User: The target is acyl-coenzyme A thioesterase PaaI from Pseudomonadota.

Target sequence: MDADQIAQACAQQMFSHDNVSRTMGMEIVHMACRQSEVTMRVTAEMLNGHQTCHGGQIFSLADSAFAFACNSENESAVASACSIDFLRPAKENDVLTARAQALHQGRRVGIYIVNITNQNQELVAIFKGNSARLNQAVLPPDQRSDS

Starting minibinder: MSGFVRLFREMLRELAEAGFKEEIEEAFQELKRKYGQAYFLARYIIKEFRYFIENGATEEDIERLARLAERKGVSEEEFRELFEEFMEKYRRR

Structure prediction before any mutation:
């Protein structure tokens, strides 16, 4: 598998066990090495008392896109620090797209930026995540080697 | 462009005829190949189709999804095969 195919396989492995991402209606639109694109439609259940999407929901979308990107090389990683800046409110039925990419990826520590836009390509939030690799694979062990 | 537009119109009609089923995620989990760009887009596009069935769709909606599939470089034939397998599992439920 090439690097992008590895990224796709890793993201599927993670996504298939990611109850938060699936129950929030997130969908992966694109995977590449150290990059991800994930969508989420804002539902009524995500709204705060001002009828805008709760910031925690937007954070979760960004965190999922970050996780797929930083695990995309079959090196399991977890978040060590994250920050988010909210720039524009999101409303019910908006389709948010989080696009993650690496700013830096060393052997153990990675730094990723995630831009979140709405269906009109307006910037809703910017997220930055620091990752730390766990010295584990994302994918299950190789298939039997007798082939 | 027009290939994906025709394909998506057909898929939307087939999904609408099958009706709403809560087990859409289970149908995806039963597919033989559950990774790669075509799989990811199939999940997204089919879920968008379900939203359109519930809320109405415009021709612009279908065209937008077709442009997305083309922009991401997805093969029409691979997408059709995935959709047919998905529908086989989905109709069973």
């Amino acid at each position: 598998m090439d690097a992008d195919q590895i990224a796709q396989a890793c993201a599927q492995q993670m996504f298939s066990h990611d109850n938060v991402s699936r129950t929030m209606g997130m969908e992966i639109v694109h995977m590449a090495c150290r990059q991800s694109e994930v969508t989420m439609r804002v539902t009524a259940e995500m709204l705060n008392g001002h009828q805008t999407c709760h910031g925690g929901q937007i954070f979760s979308l960004a965190d999922s896109a970050f996780a797929f990107a930083c695990n995309s090389e079959n090196e399991s990683a977890v978040a060590s620090a994250c920050s988010i800046d909210f720039l524009r409110p999101a409303k019910e039925n908006d389709v948010l797209t989080a696009r993650a990419q690496a700013l830096h990826q060393g052997r153990r520590v990675g730094i990723y930026i995630v831009n979140i836009t709405n269906q009109n390509q307006e910037l809703v939030a910017i997220f930055k995540g620091n990752s730390a690799r766990l010295n584990q694979a994302v994918l299950p062990p190789d298939q039997r080697s007798d082939s | 462009m027009s290939g994906f537009v025709r394909l998506f119109r057909e898929m939307l009609r087939e999904l609408a005829e099958a009706g709403f089923k809560e087990e859409i995620e289970e149908a995806f989990q039963e597919l033989k190949r559950k990774y790669g760009q075509a799989y990811f887009l199939a999940r997204y596009i089919i879920k968008e189709f379900r939203y359109f069935i519930e809320n109405g769709a415009t021709e612009e909606d279908i065209e937008r999804l077709a442009r997305l599939a083309e922009r991401k470089g997805v093969s029409e034939e691979e997408f059709r095969e995935l959709f047919e397998e998905f529908m086989e599992k989905y109709r069973r439920r």

All structures and binding effects here are computed predictions, not measurements. What does the binder swap F40->L do?

Model: The modelled interface deteriorates sharply. F40, in the binder's third helix, rests against target Q8, Q12, I28 and M31, and with leucine no reliable pose emerges. The smaller side chain probably cannot cover this patch as the ring does.

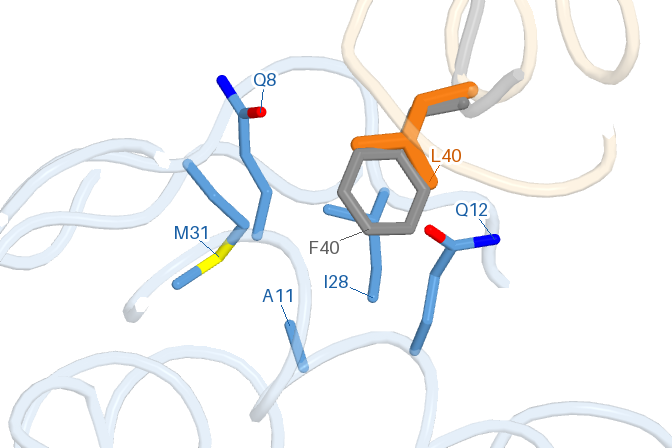
F40->L near target Q8, Q12, I28 and M31, with the old side chain gray, the new one orange and target residues blue. These views use one predicted model apiece and draw its polar contacts as dashes; the text goes by what most predictions agree on, which may be fewer bonds.

User: What about K47->E?

Model: It causes a large deterioration. Binder K47, also in helix 3, forms a salt bridge with target E27. Glutamate leaves the binder's placement uncertain, plausibly because attraction becomes repulsion.

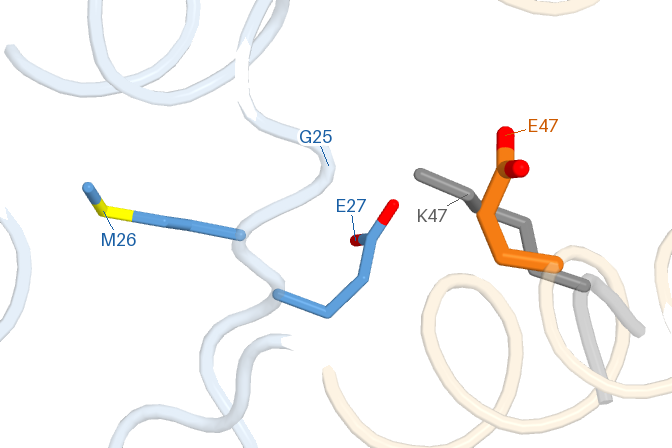
K47->E beside target G25, M26 and E27.

User: And R43->F?

Model: The modelled interface gets much worse. Binder R43 touches target F15 and pairs with E27. Phenylalanine might suit F15 but cannot replace the charge, which may explain why no dependable pose remains.

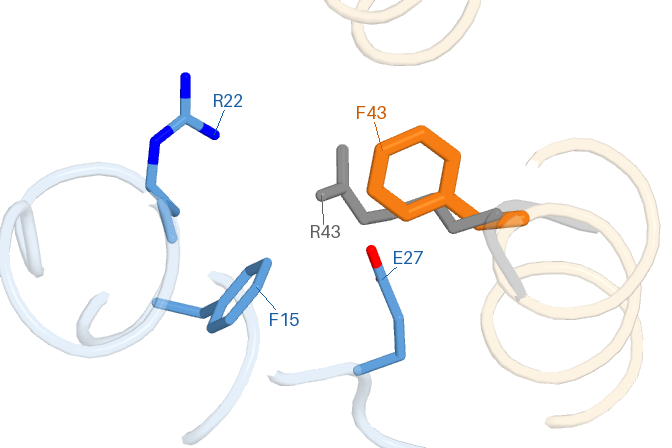
R43->F with target F15, R22 and E27.

User: How does K34->A fare?

Model: The modelled interface holds about level, so the starting design remains the current lead. K34, in a binder loop, makes a backbone hydrogen bond to target Q12, while alanine has no lasting contact. That bond appears dispensable.

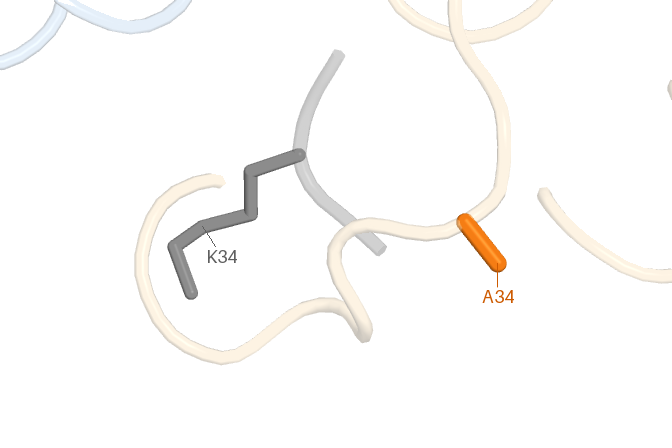
K34->A, with the old binder laid onto the new pose.

User: What happens with R43->N + K47->Q?

Model: The modelled interface deteriorates badly. Both binder partners of target E27 become neutral, and the design has no convincing pose. Polarity alone seems insufficient here, though the two swaps' effects cannot be separated.

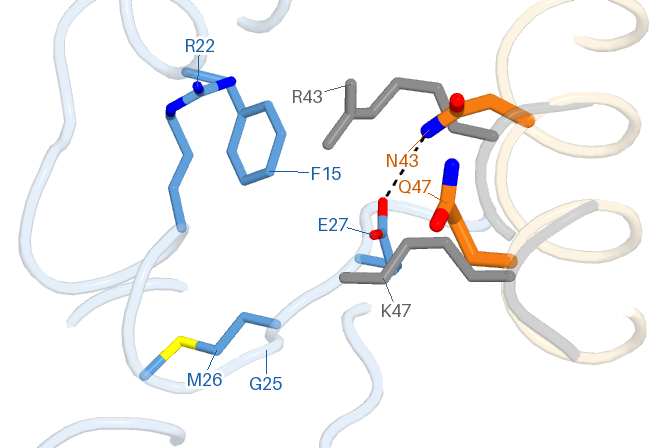
R43->N + K47->Q near target F15, R22 and E27.

User: What does K72->H do?

Model: It improves the modelled interface and becomes the current lead. In binder helix 4, K72 lies against target H30 and forms a salt bridge with E37. Histidine keeps the H30 contact and hydrogen-bonds to both, suggesting that a compact polar ring fits better than a flexible lysine.

Elsewhere, binder R71 gains a salt bridge to target E37 but approaches the similarly charged R99, and binder R43 loses its packing against target E27.

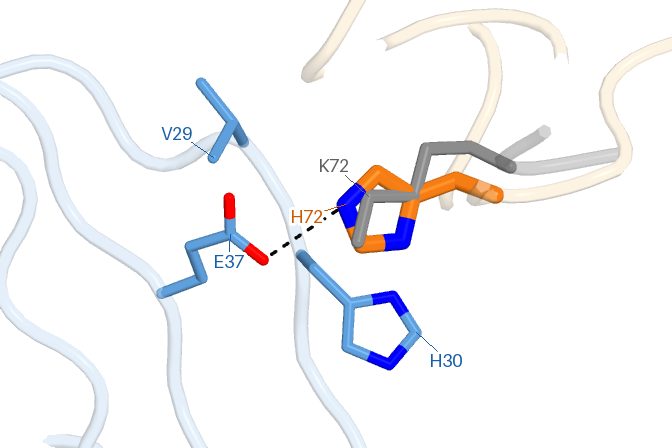
K72->H beside target V29, H30 and E37.

User: And Q37->L?

Model: A steep deterioration follows. Q37, in binder helix 3, hydrogen-bonds to the target's V29 backbone and to H30, which it also lies against. Leucine's side chain can make neither bond, a likely reason the pose becomes unreliable.

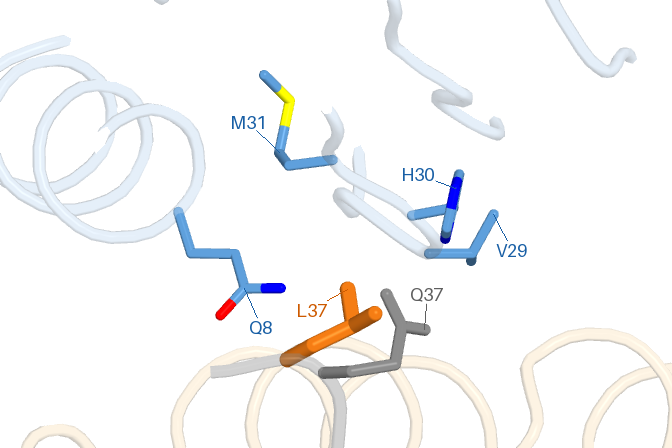
Q37->L laid onto the earlier pose, near target Q8, V29, H30 and M31.

User: How about F40->I?

Model: The modelled interface deteriorates heavily. Without the ring against target Q8, Q12, I28 and M31, the binder cannot be placed with confidence. Together with the leucine result, this suggests that size or flatness matters beyond hydrophobicity.

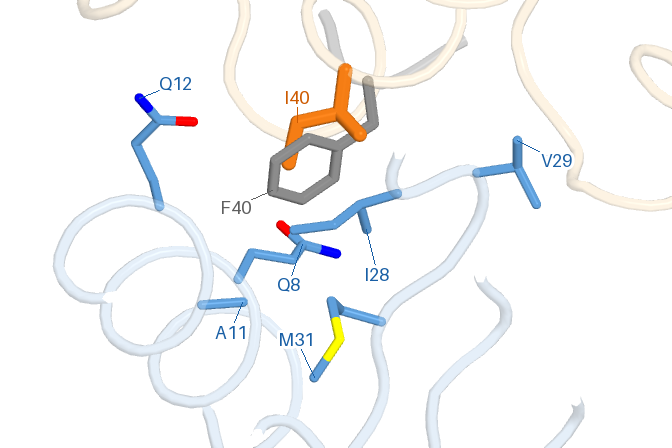
F40->I laid onto the earlier pose, among target Q8, Q12, I28 and M31.

User: What comes of Q37->N?

Model: The modelled interface improves, and this swap joins H72 in the current lead. Asparagine gives up the bond to target V29 but keeps the H30 contacts. It also nestles against target Q8 and M31, bonding to Q8 through its own backbone and to the backbone of M31. An amide one carbon shorter apparently fits this strand more closely.

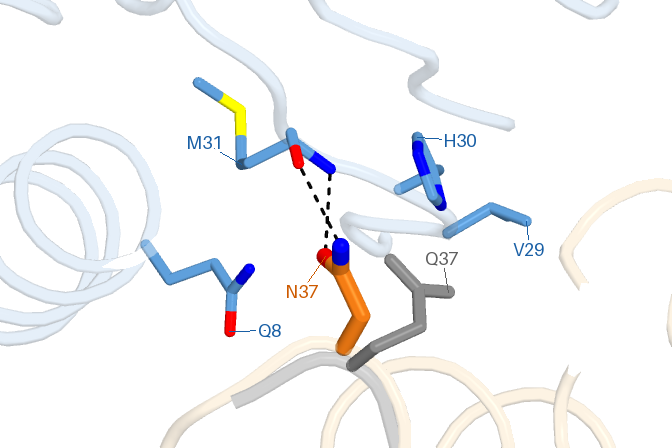
Q37->N with target Q8, V29, H30 and M31.

User: And E48->W?

Model: This design is far worse than the current lead. E48, in binder helix 3, forms a salt bridge with target R41, and tryptophan yields no trustworthy pose. Lost charge, added bulk or both could be responsible.

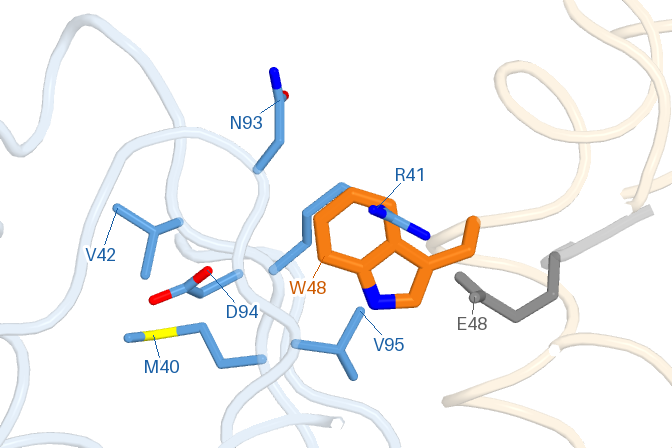
E48->W laid onto the earlier pose, near target R41, N93 and V95.

User: What about N37->Y?

Model: The modelled interface deteriorates greatly. Asparagine's network with target Q8, H30 and M31 gives way to an uncertain placement. Tyrosine can hydrogen-bond, but is probably too long and bulky to stand in for the amide.

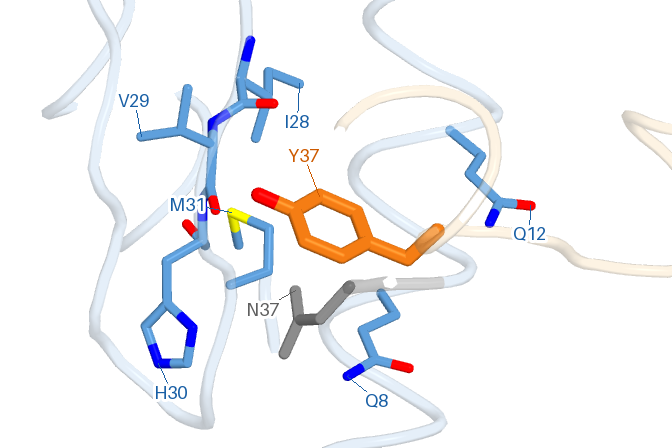
N37->Y near target Q8, H30 and M31.

User: What does F49->I do?

Model: The modelled interface is neither clearly better nor worse, and the swap is not kept. Neither side chain at this helix 3 position steadily touches the target. Elsewhere, binder K32, K47 and R64 gain contacts with target Q12, G25 and V95, respectively, while binder H72 loses those with H30 and E37. These shifts may offset each other.

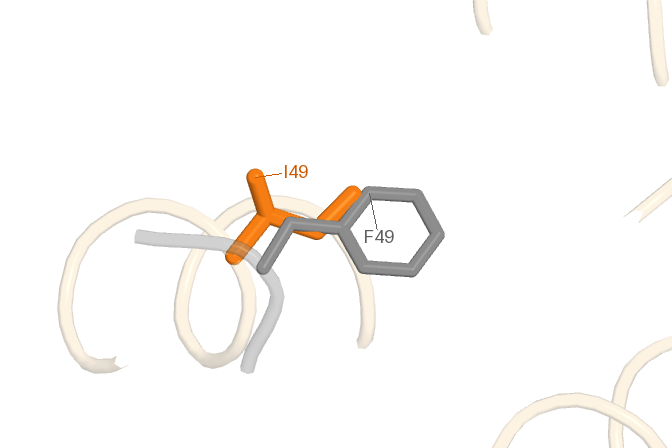
Close-up of F49->I, with no target residue near enough to draw.

User: How does A38->F + H72->Y fare?

Model: The pair improves the modelled interface, and both swaps enter the current lead. Y72 loses histidine's hydrogen bond to target H30, keeps the one to E37, and lies across V29, H30 and E37. Position 38, in helix 3, has no steady target contact before or after. Binder R64 gains contact with target V95, while binder F40 loses M31.

Tyrosine's broader coverage is a plausible explanation, but neither swap is tested alone, so neither can take the credit.

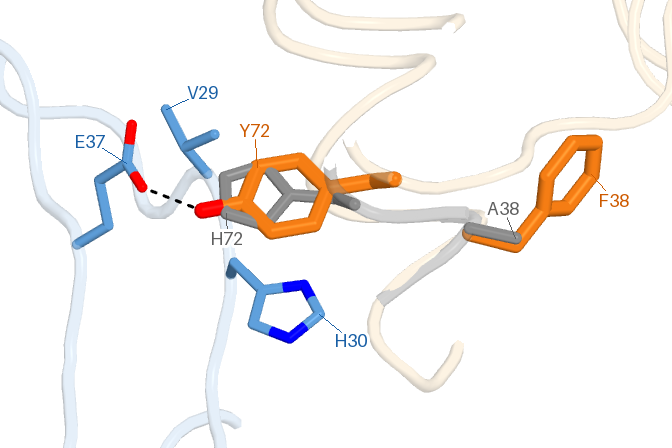
A38->F + H72->Y with target V29, H30 and E37.

User: And Y44->Q + Y72->P?

Model: The modelled interface deteriorates severely. Y44, in binder helix 3, covers target E27, V29 and T39, while Y72 covers V29, H30 and E37. With both rings gone, no reliable pose is found. Proline may also distort helix 4, but each swap's share is unknown.

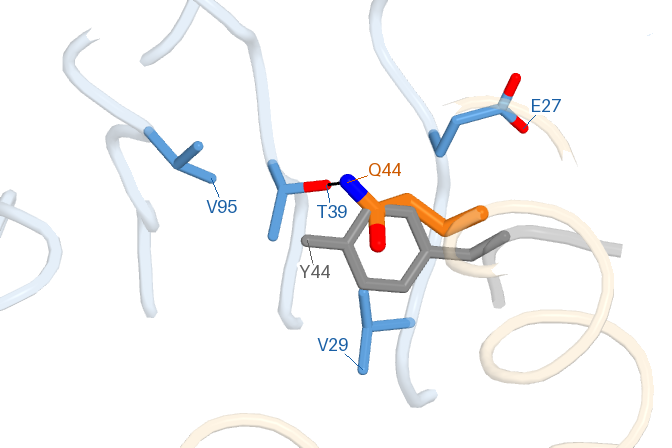
Y44->Q near target E27, V29, T39 and V95.

User: What happens with L68->N?

Model: There is a large deterioration. L68, in binder helix 4, sits against target V29, whereas asparagine only grazes E37. Binder F40 regains target M31, but binder R64 loses V95. A polar amide is probably a poor partner for the hydrophobic V29.

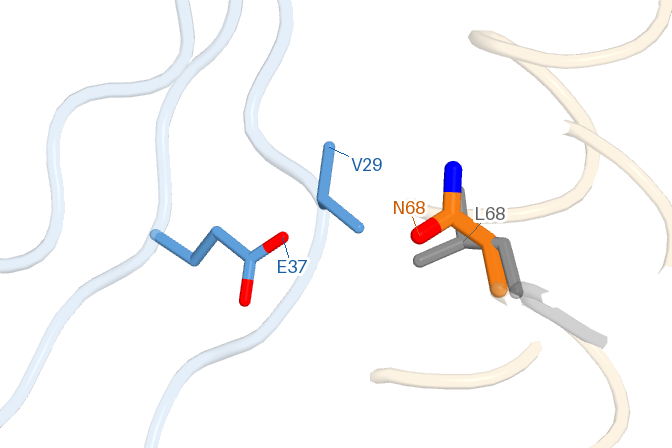
L68->N beside target V29 and E37.

User: What about Y51->E + R64->H?

Model: The modelled interface becomes far poorer. Y51, in binder helix 3, leans on target R41 and hydrogen-bonds to N93. R64, in helix 4, touches target V95 and Q119 near the positive R41. Although the new charges look friendlier to R41, the pose becomes uncertain, perhaps because packing is lost at one or both positions.

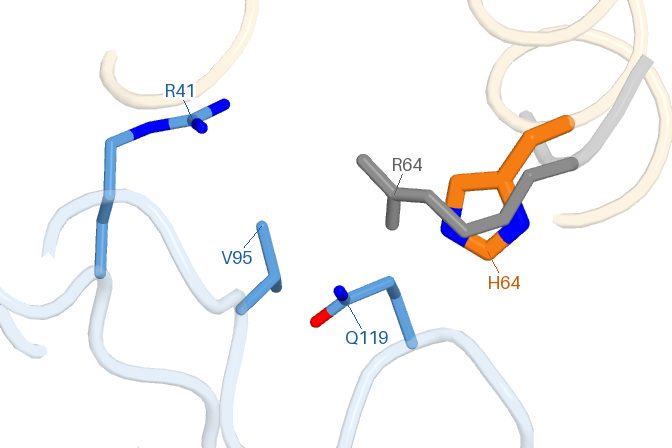
R64->H laid onto the earlier pose, near target R41, V95 and Q119.

User: And N37->L + Y51->S?

Model: The modelled interface deteriorates markedly, and the binder adopts a different pose. L37 leaves target Q8, H30 and M31 for Q101 and I113, with a backbone hydrogen bond to N115. S51 loses tyrosine's contacts with target R41 and N93 and finds no steady replacement. The pair likely removes anchors for the earlier pose.

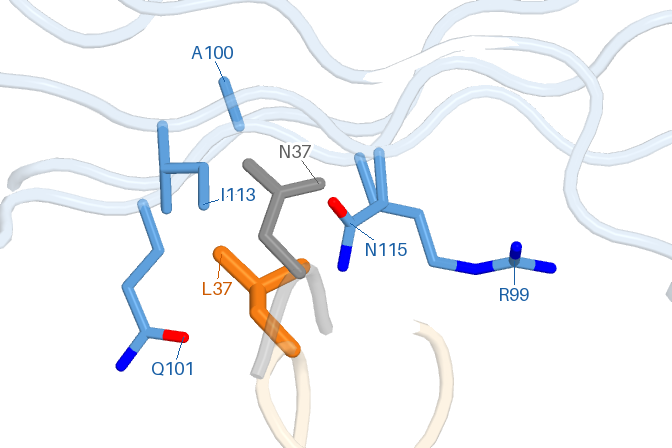
N37->L near target Q101, I113 and N115, with the old binder laid onto the new pose.

User: Which design is best overall?

Model: It is the one carrying Q37->N + A38->F + K72->Y relative to the start. Its modelled interface is greatly improved and confidently predicted.

Final sequence: MSGFVRLFREMLRELAEAGFKEEIEEAFQELKRKYGNFYFLARYIIKEFRYFIENGATEEDIERLARLAERYGVSEEEFRELFEEFMEKYRRR

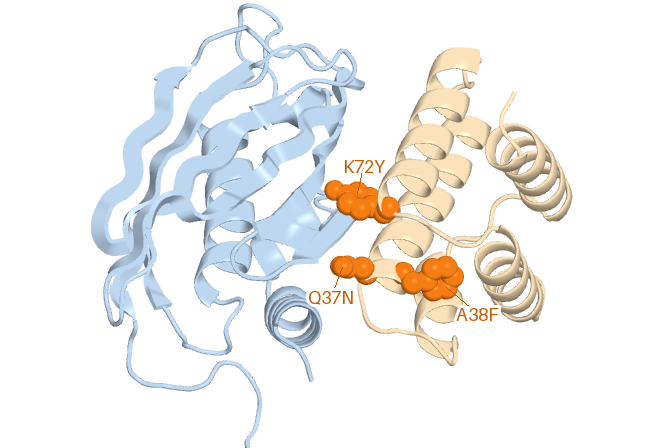
The final complex, with the target pale blue, the binder pale orange and side chains differing from the start as orange spheres.

User: What does this target want from a binder?

Model: The predictions favor two helices lying across the target's strands. At binder position 37, they prefer a short amide that hydrogen-bonds to target H30 and the M31 backbone. At 40, they favor phenylalanine against target Q8, Q12 and I28, and at 68, a hydrophobic side chain on V29. Position 72 suits a ring that can hydrogen-bond to target E37. Binder Y44 and Y51 appear worth keeping, though that evidence comes from paired swaps.

They also favor complementary charges: binder R43 and K47 facing target E27, and binder E48 facing target R41. They argue against neutralizing or reversing those charges, shrinking F40, making 68 polar, or putting leucine or a bulky ring at 37.